Biochemist: The target is bacterial 5-hydroxyisourate hydrolase: MSQTRIHQLKQILLACALAGATTFAAAAPNPLSVHVLDLQSGQPTAGVRVTLEQRAGEGWRALAAGVTNAQGRIAALYPEDKAMAAGDYRIVFETGEHYARLKQDTFFPRIPVEFKVGGSAQHYHVPLLLSPFGYSTYRGN

The starting design is a nanobody, numbered sequentially along its chain: QVQLVETGGGLVQPGGSLRLSCTASGFTGKIGLATWYRQAPGKQRELVAVIIVAIGKINYTDSVRGRFTISRDNTKNMVYLQMNSLKPEDTAVYYCNVDLEDSWGQGTQVTVSS

The predicted pose of the binder on its target:
Amino acid sequence: MSQTRIHQLKQILLACALAGATTFAAAAPNPLSVHVLDLQSGQPTAGVRVTLEQRAGEGWRALAAGVTNAQGRIAALYPEDKAMAAGDYRIVFETGEHYARLKQDTFFPRIPVEFKVGGSAQHYHVPLLLSPFGYSTYRGN
Amino acid sequence: QVQLVETGGGLVQPGGSLRLSCTASGFTGKIGLATWYRQAPGKQRELVAVIIVAIGKINYTDSVRGRFTISRDNTKNMVYLQMNSLKPEDTAVYYCNVDLEDSWGQGTQVTVSS
Repeated sequence: MSQTRIHQLKQILLACALAGATTFAAAAPNPLSVHVLDLQSGQPTAGVRVTLEQRAGEGWRALAAGVTNAQGRIAALYPEDKAMAAGDYRIVFETGEHYARLKQDTFFPRIPVEFKVGGSAQHYHVPLLLSPFGYSTYRGN
Repeated sequence: QVQLVETGGGLVQPGGSLRLSCTASGFTGKIGLATWYRQAPGKQRELVAVIIVAIGKINYTDSVRGRFTISRDNTKNMVYLQMNSLKPEDTAVYYCNVDLEDSWGQGTQVTVSS
């Protein structure tokens, strides 16, 4: 076997090794996510409009909005490419319009959830366990 | 990918007891919410029990209150349903869920019959 063939094989193997060593860094996760679940059936609640607000004086300023996907989630509710500043926030779930589209009655025109951001936490998850006449929410994982 | 596996079902006489177990393999966090549902043939899946760990809240559907007990093992990511005083209307496939995961296990069959 000629030295030229051995040299070409070494170059090919080196190029493959270098090409195969490329890794891609994962994008940083968004600091805020929500999940809406129909408590009675265990099914996700898609199509719920959700607004994120930040306290501004005695009122609230809208920062972002989204709609729950087929899994009942908004994985990235906070504005992209921004660190979540410490402060008081409110998530407003437009559950009343959701039930209106289903021609169902509900006790709640909408469900506001106020929460604080601070300390060392890097991600906030806010589940909403939803029924027409009751709900539960908590800081999720 | 979280996979849910329910076990512990079987055939039992009315008045008997069963303990169901739920394993959440592939789950990387601590369980914050655990639920049990059941589905009888030809019926919609219905809530049986829920535990919201973060606030220590446990609730049951009316038809099982006082007979069933939901619990979890904090160290093993396992969820349990102790079912006492079983009745024929408890016959169903039982499903667990953790943290609102959109995947479901195959369930475990509970049959209450003489």

How does it sit?

Structural biologist: Its framework residues Y37, R45, L47 and W104 meet the target's L39–G42 loop. In CDR3, L100 lies on a target strand surface, and D99 hydrogen-bonds to the target's terminal N141. L33 in CDR1 and I52 in CDR2 both touch target L129. All structures and binding outcomes here are computed, with no experiment behind them.

Biochemist: L100 packs against target H35, L37, P127 and L129, and its backbone hydrogen-bonds to R73. Would you keep L100->S or drop it?

Structural biologist: Drop it; predicted binding suffers badly. No reliable pose emerges. Serine is probably too small and polar to cover that largely hydrophobic patch.

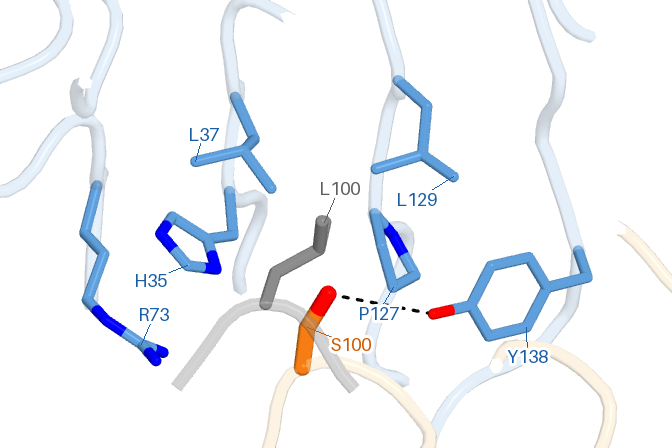
L100->S beside target H35, L37, P127 and L129, with the old side chain gray, the new one orange and target residues blue. In every panel, a dashed line is a polar contact in that particular model; only those that persist from model to model count as bonds in the text.

Biochemist: G32 in CDR1 has no steady contact. How would you classify binding with G32->L/L100->M?

Structural biologist: Greatly increased, by prediction, so this becomes the working design. L32 reaches target G140 and N141, while M100 keeps the old leucine's contacts. The added packing may help, but this pair cannot apportion the credit.

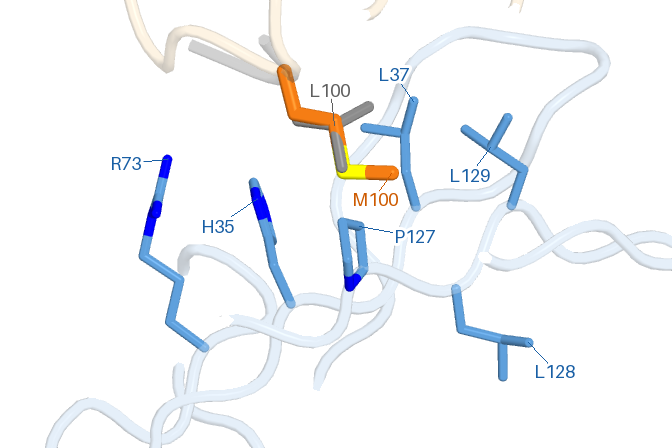
L100->M near target H35, L37, R73, P127 and L129.

Biochemist: L33 rests on target L129. What's your call on L33->Y?

Structural biologist: Cut it; modelled binding is far worse, with no dependable pose. The larger ring may not fit where two leucines met.

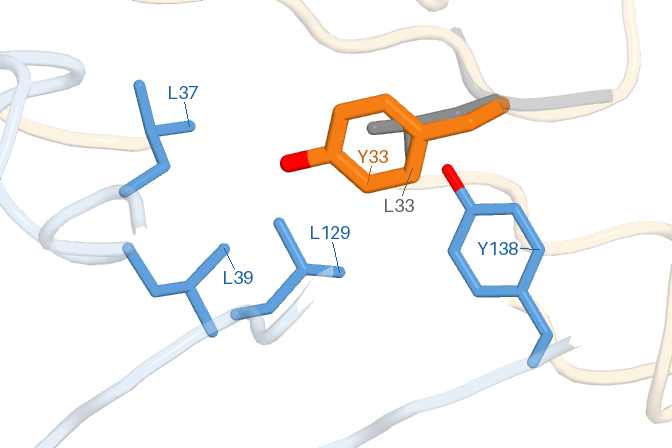
L33->Y, overlaid on the earlier design's pose, near target L39, L129 and Y138.

Biochemist: D102 in CDR3 touches target Q71 and forms a salt bridge with R73. Keep or drop L33->G/D102->N?

Structural biologist: Drop it; predicted binding falls steeply, and the placement is uncertain. The mutations remove both a hydrophobic side chain and a charge, and either could matter.

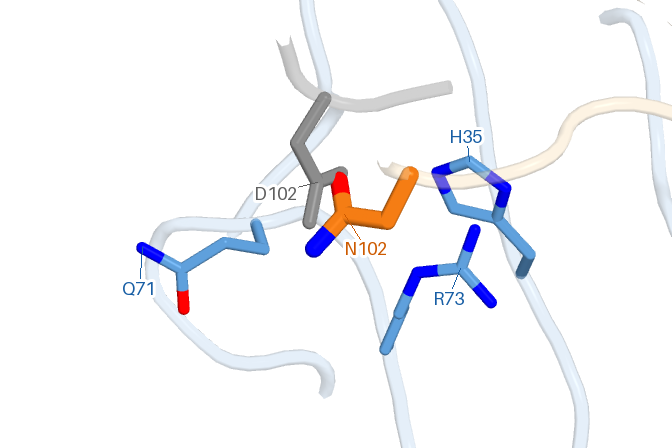
D102->N near target H35, Q71 and R73.

Biochemist: And D102->Y, at that same salt bridge: is binding up, down or unchanged?

Structural biologist: About unchanged in the prediction, so D102 stays. Tyrosine packs on target P44 instead, and both the salt bridge and M100's backbone bond to R73 disappear. The new packing may offset those losses, or they may matter little.

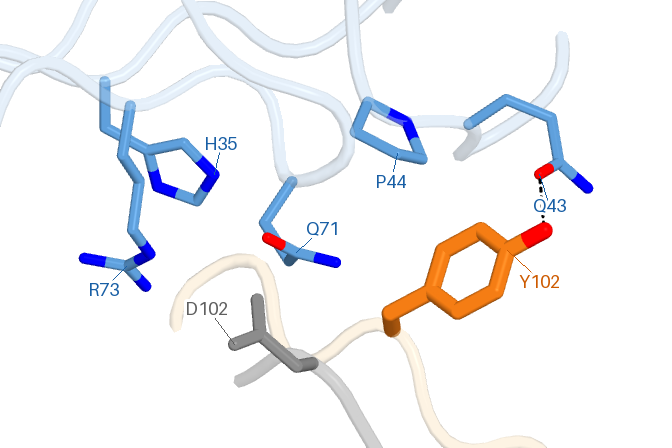
D102->Y among target Q43, P44, Q71 and R73.

Biochemist: A54 in CDR2 touches target Y138. Your call on A54->P?

Structural biologist: Keep it; predicted binding improves, and P54 joins the working design. It still packs on Y138, so no new partner explains the gain. Proline may steady the loop against the ring.

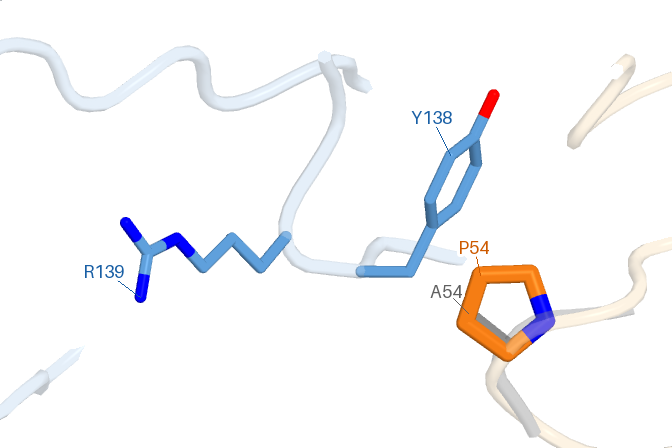
A54->P beside target Y138 and R139.

Biochemist: Would you keep L33->G/D102->Y, replacing the residues on target L129 and on Q71 and R73?

Structural biologist: No; computed binding suffers heavily. Y102 packs on target P44 and hydrogen-bonds to Q43, but G33 has no stable contact. Since Y102 alone was tolerated earlier, losing the leucine is the likelier cause.

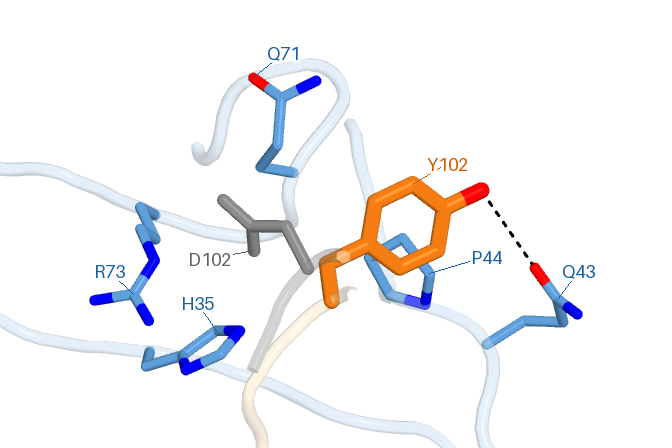
D102->Y near target Q43, P44, Q71 and R73.

Biochemist: How do you classify D102->N alone, which neutralizes the partner of target R73?

Structural biologist: Predicted binding is essentially unchanged, and we retain D102. Asparagine keeps the Q71 contact without the salt bridge. That suggests the charge is dispensable, and again implicates G33 in the earlier pair.

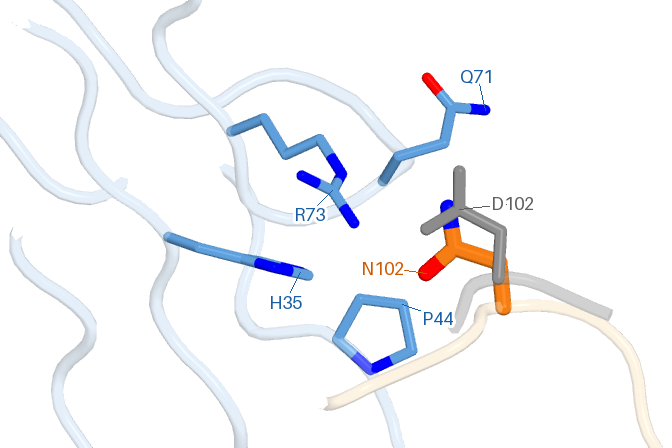
D102->N beside target Q71 and R73.

Biochemist: P54 lies on target Y138, and I55 only grazes S136, T137 and Y138. Your call on P54->K/I55->M?

Structural biologist: Indifferent; modelled binding is flat, so neither is carried forward. K54 hydrogen-bonds to the backbone of target R139, and M55 packs on S136. These may compensate for proline's lost packing.

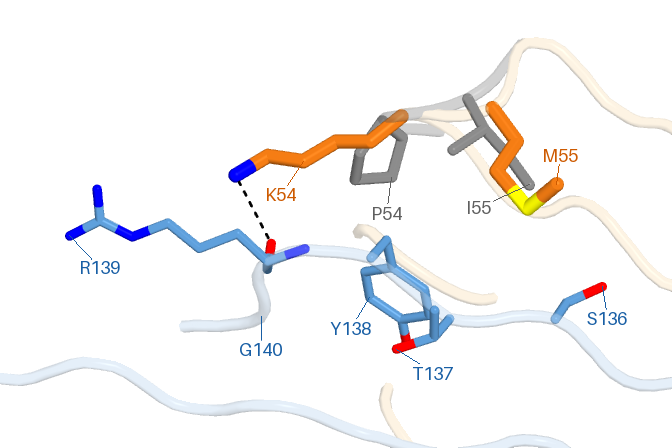
P54->K/I55->M along target S136 to G140.

Biochemist: I52 touches target L129 and Y138, and D102 still meets Q71 and R73. Keep or drop I52->S/D102->T?

Structural biologist: Drop it; predicted binding is far poorer, without a trustworthy pose. Given the tolerance at 102, I suspect the lost hydrophobic bulk at 52, though neither mutation is isolated.

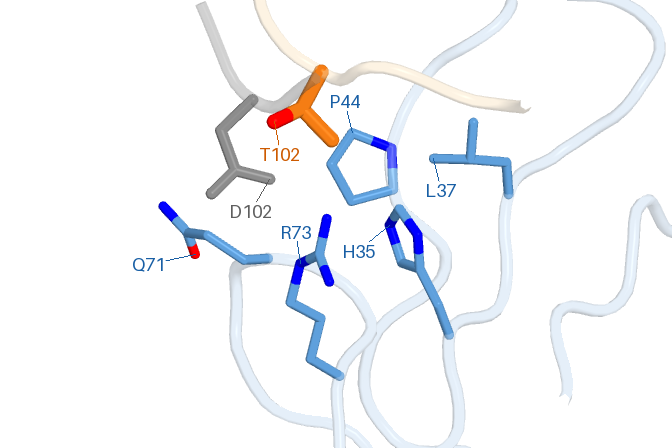
D102->T near target H35, Q71 and R73.

Biochemist: G29 in CDR1 makes no consistent contact. How does G29->K classify?

Structural biologist: Predicted binding increases, and the working design takes K29. It packs against target N141, plausibly extending the grip on the target's tail.

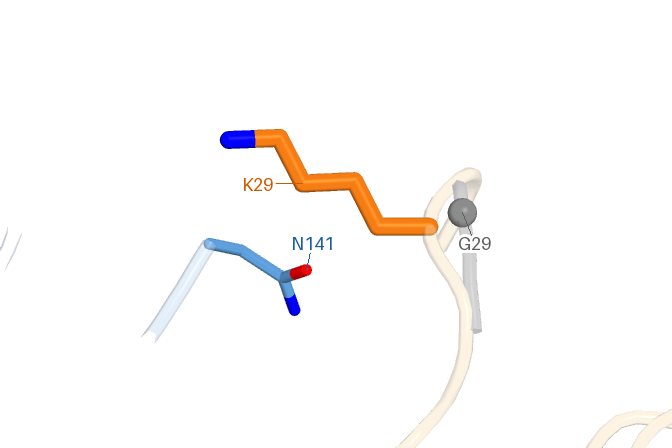
G29->K beside target N141.

Biochemist: Next door, K30 hydrogen-bonds to target N141 through its backbone. Your call on K30->G?

Structural biologist: Cut it; computed binding worsens. The hydrogen bond survives, so the contacts don't explain this. Glycine might loosen the loop.

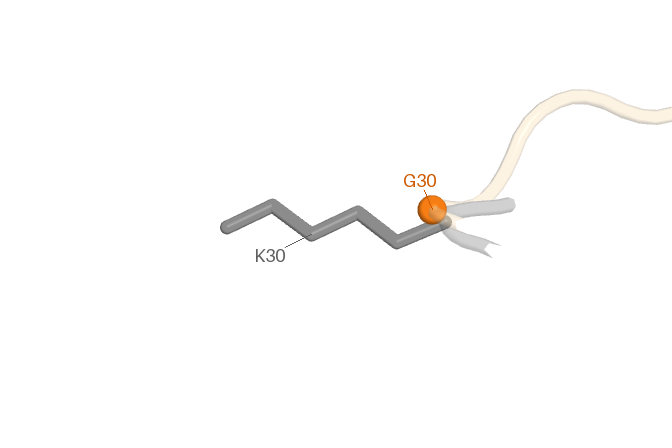
K30->G, with no target residue near enough to be drawn.

Biochemist: Back to P54, on target Y138. Would you keep P54->F?

Structural biologist: No; predicted binding drops sharply. F54 still touches Y138, but I52 loses that contact and L33 gains it. The bulky ring may disturb the packing in a way that flexible lysine need not.

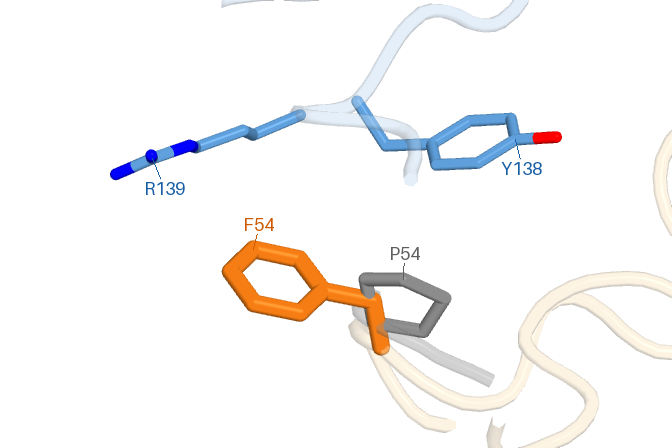
P54->F beside target Y138 and R139.

Biochemist: How would you classify L33->I/D102->I, again at the contacts with target L129 and with Q71 and R73?

Structural biologist: Modelled binding is greatly decreased. I33 touches L129 and also Y138, while I102 keeps Q71 but loses the salt bridge. Isoleucine's branching may fit poorly at 33, although I102 could contribute.

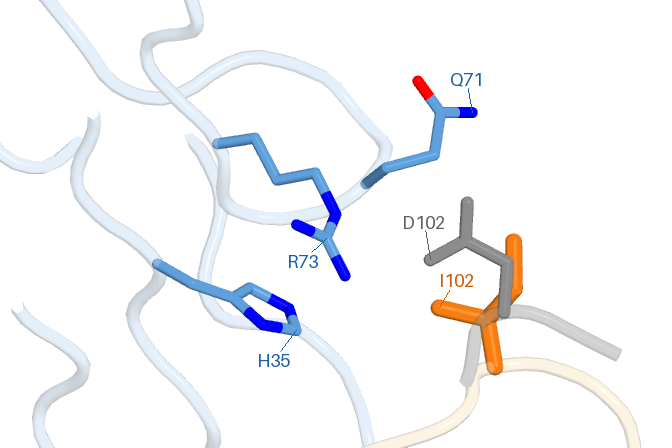
D102->I near target H35, Q71 and R73.

Biochemist: L32 now packs on target Y138, G140 and N141. Your call on reverting it with L32->G?

Structural biologist: Cut it; predicted binding worsens. Glycine merely brushes Y138 and N141, D99 loses its bond to N141, and M100 loses a contact with target V36. So the leucine does contribute, perhaps by holding the tail in place.

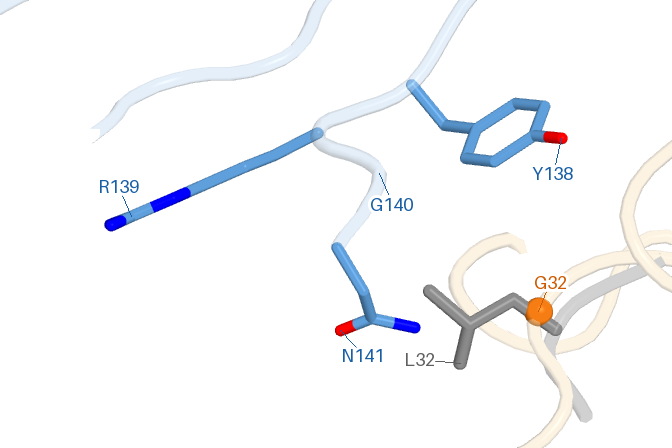
L32->G near target Y138 to N141.

Biochemist: I52 sits on target L129 and Y138, and M100 on H35, V36, L37 and L129. Keep or drop I52->W/M100->N?

Structural biologist: Drop it; computed binding suffers greatly. The nanobody adopts another pose, with W52 against target R49, V67 and E97, hydrogen-bonding to the last, and N100 without a steady partner. Extra bulk at 52 or polarity at 100 could each spoil the original fit.

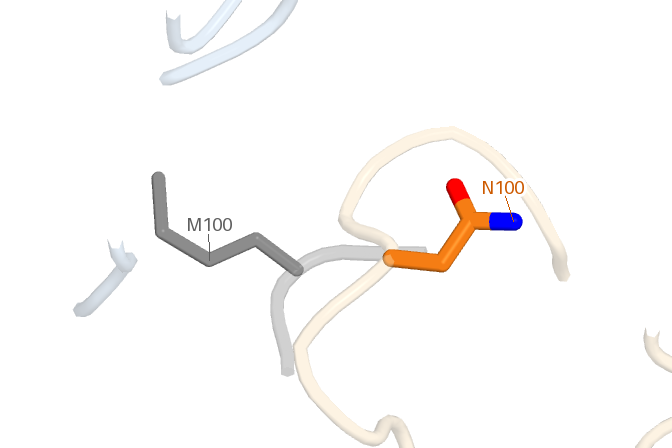
M100->N, with the old binder overlaid on the new pose and no target residue near enough to be drawn.

Biochemist: With K29 on target N141 and M100 on that strand patch, how do you classify K29->T/M100->V?

Structural biologist: Predicted binding is much decreased, and no convincing pose remains. Valine may be too short to span the patch, but K29 is lost too, so the cause is unresolved.

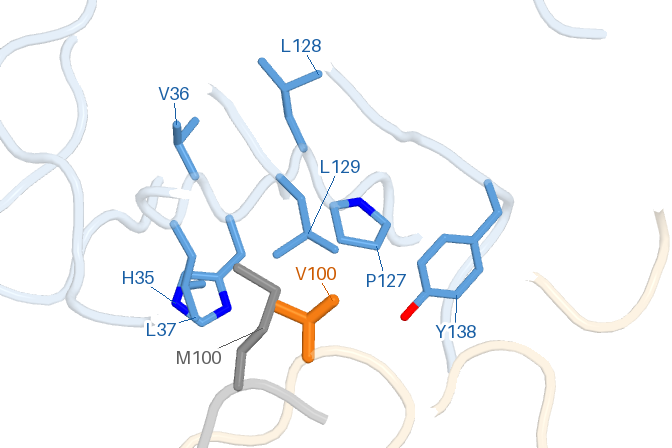
M100->V near target H35, V36, L37 and L129.

Biochemist: Which design is best overall?

Structural biologist: The one carrying G29->K/G32->L/A54->P/L100->M, with a confidently modelled interface and far better predicted binding than the start: QVQLVETGGGLVQPGGSLRLSCTASGFTKKILLATWYRQAPGKQRELVAVIIVPIGKINYTDSVRGRFTISRDNTKNMVYLQMNSLKPEDTAVYYCNVDMEDSWGQGTQVTVSS

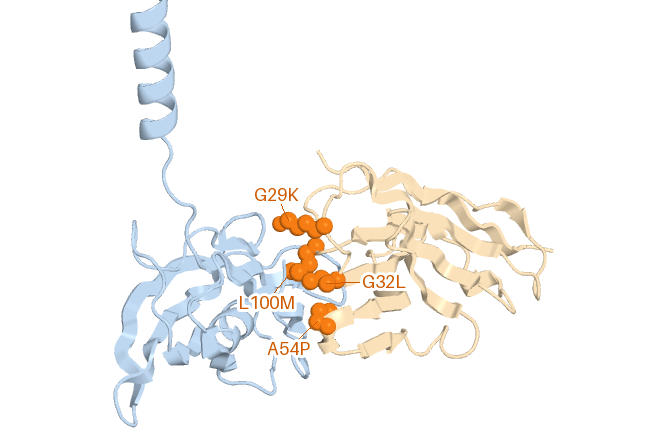
The final complex, with the target pale blue, the binder pale orange and side chains that differ from the start as orange spheres.

Biochemist: What does this target want from a binder?

Structural biologist: The predictions favor hydrophobic coverage of target H35, V36, L37 and L129, with methionine or leucine at binder position 100, leucine at 33 and isoleucine at 52. Along the target's Y138–N141 tail, they favor leucine at 32, lysines at 29 and 30, and compact proline at 54, with D99 bonding to N141. The framework's Y37, L47 and W104 hold the target's L39–G42 loop, though no mutant tests them. Position 102 is permissive, accepting tyrosine or asparagine despite its salt bridge.

The predictions argue against a small polar residue at 100, large aromatics at 33 or 54, and glycine at 30, 32 or 33. Paired mutations also cast doubt on changing I52, on isoleucine at 33 and on valine at 100.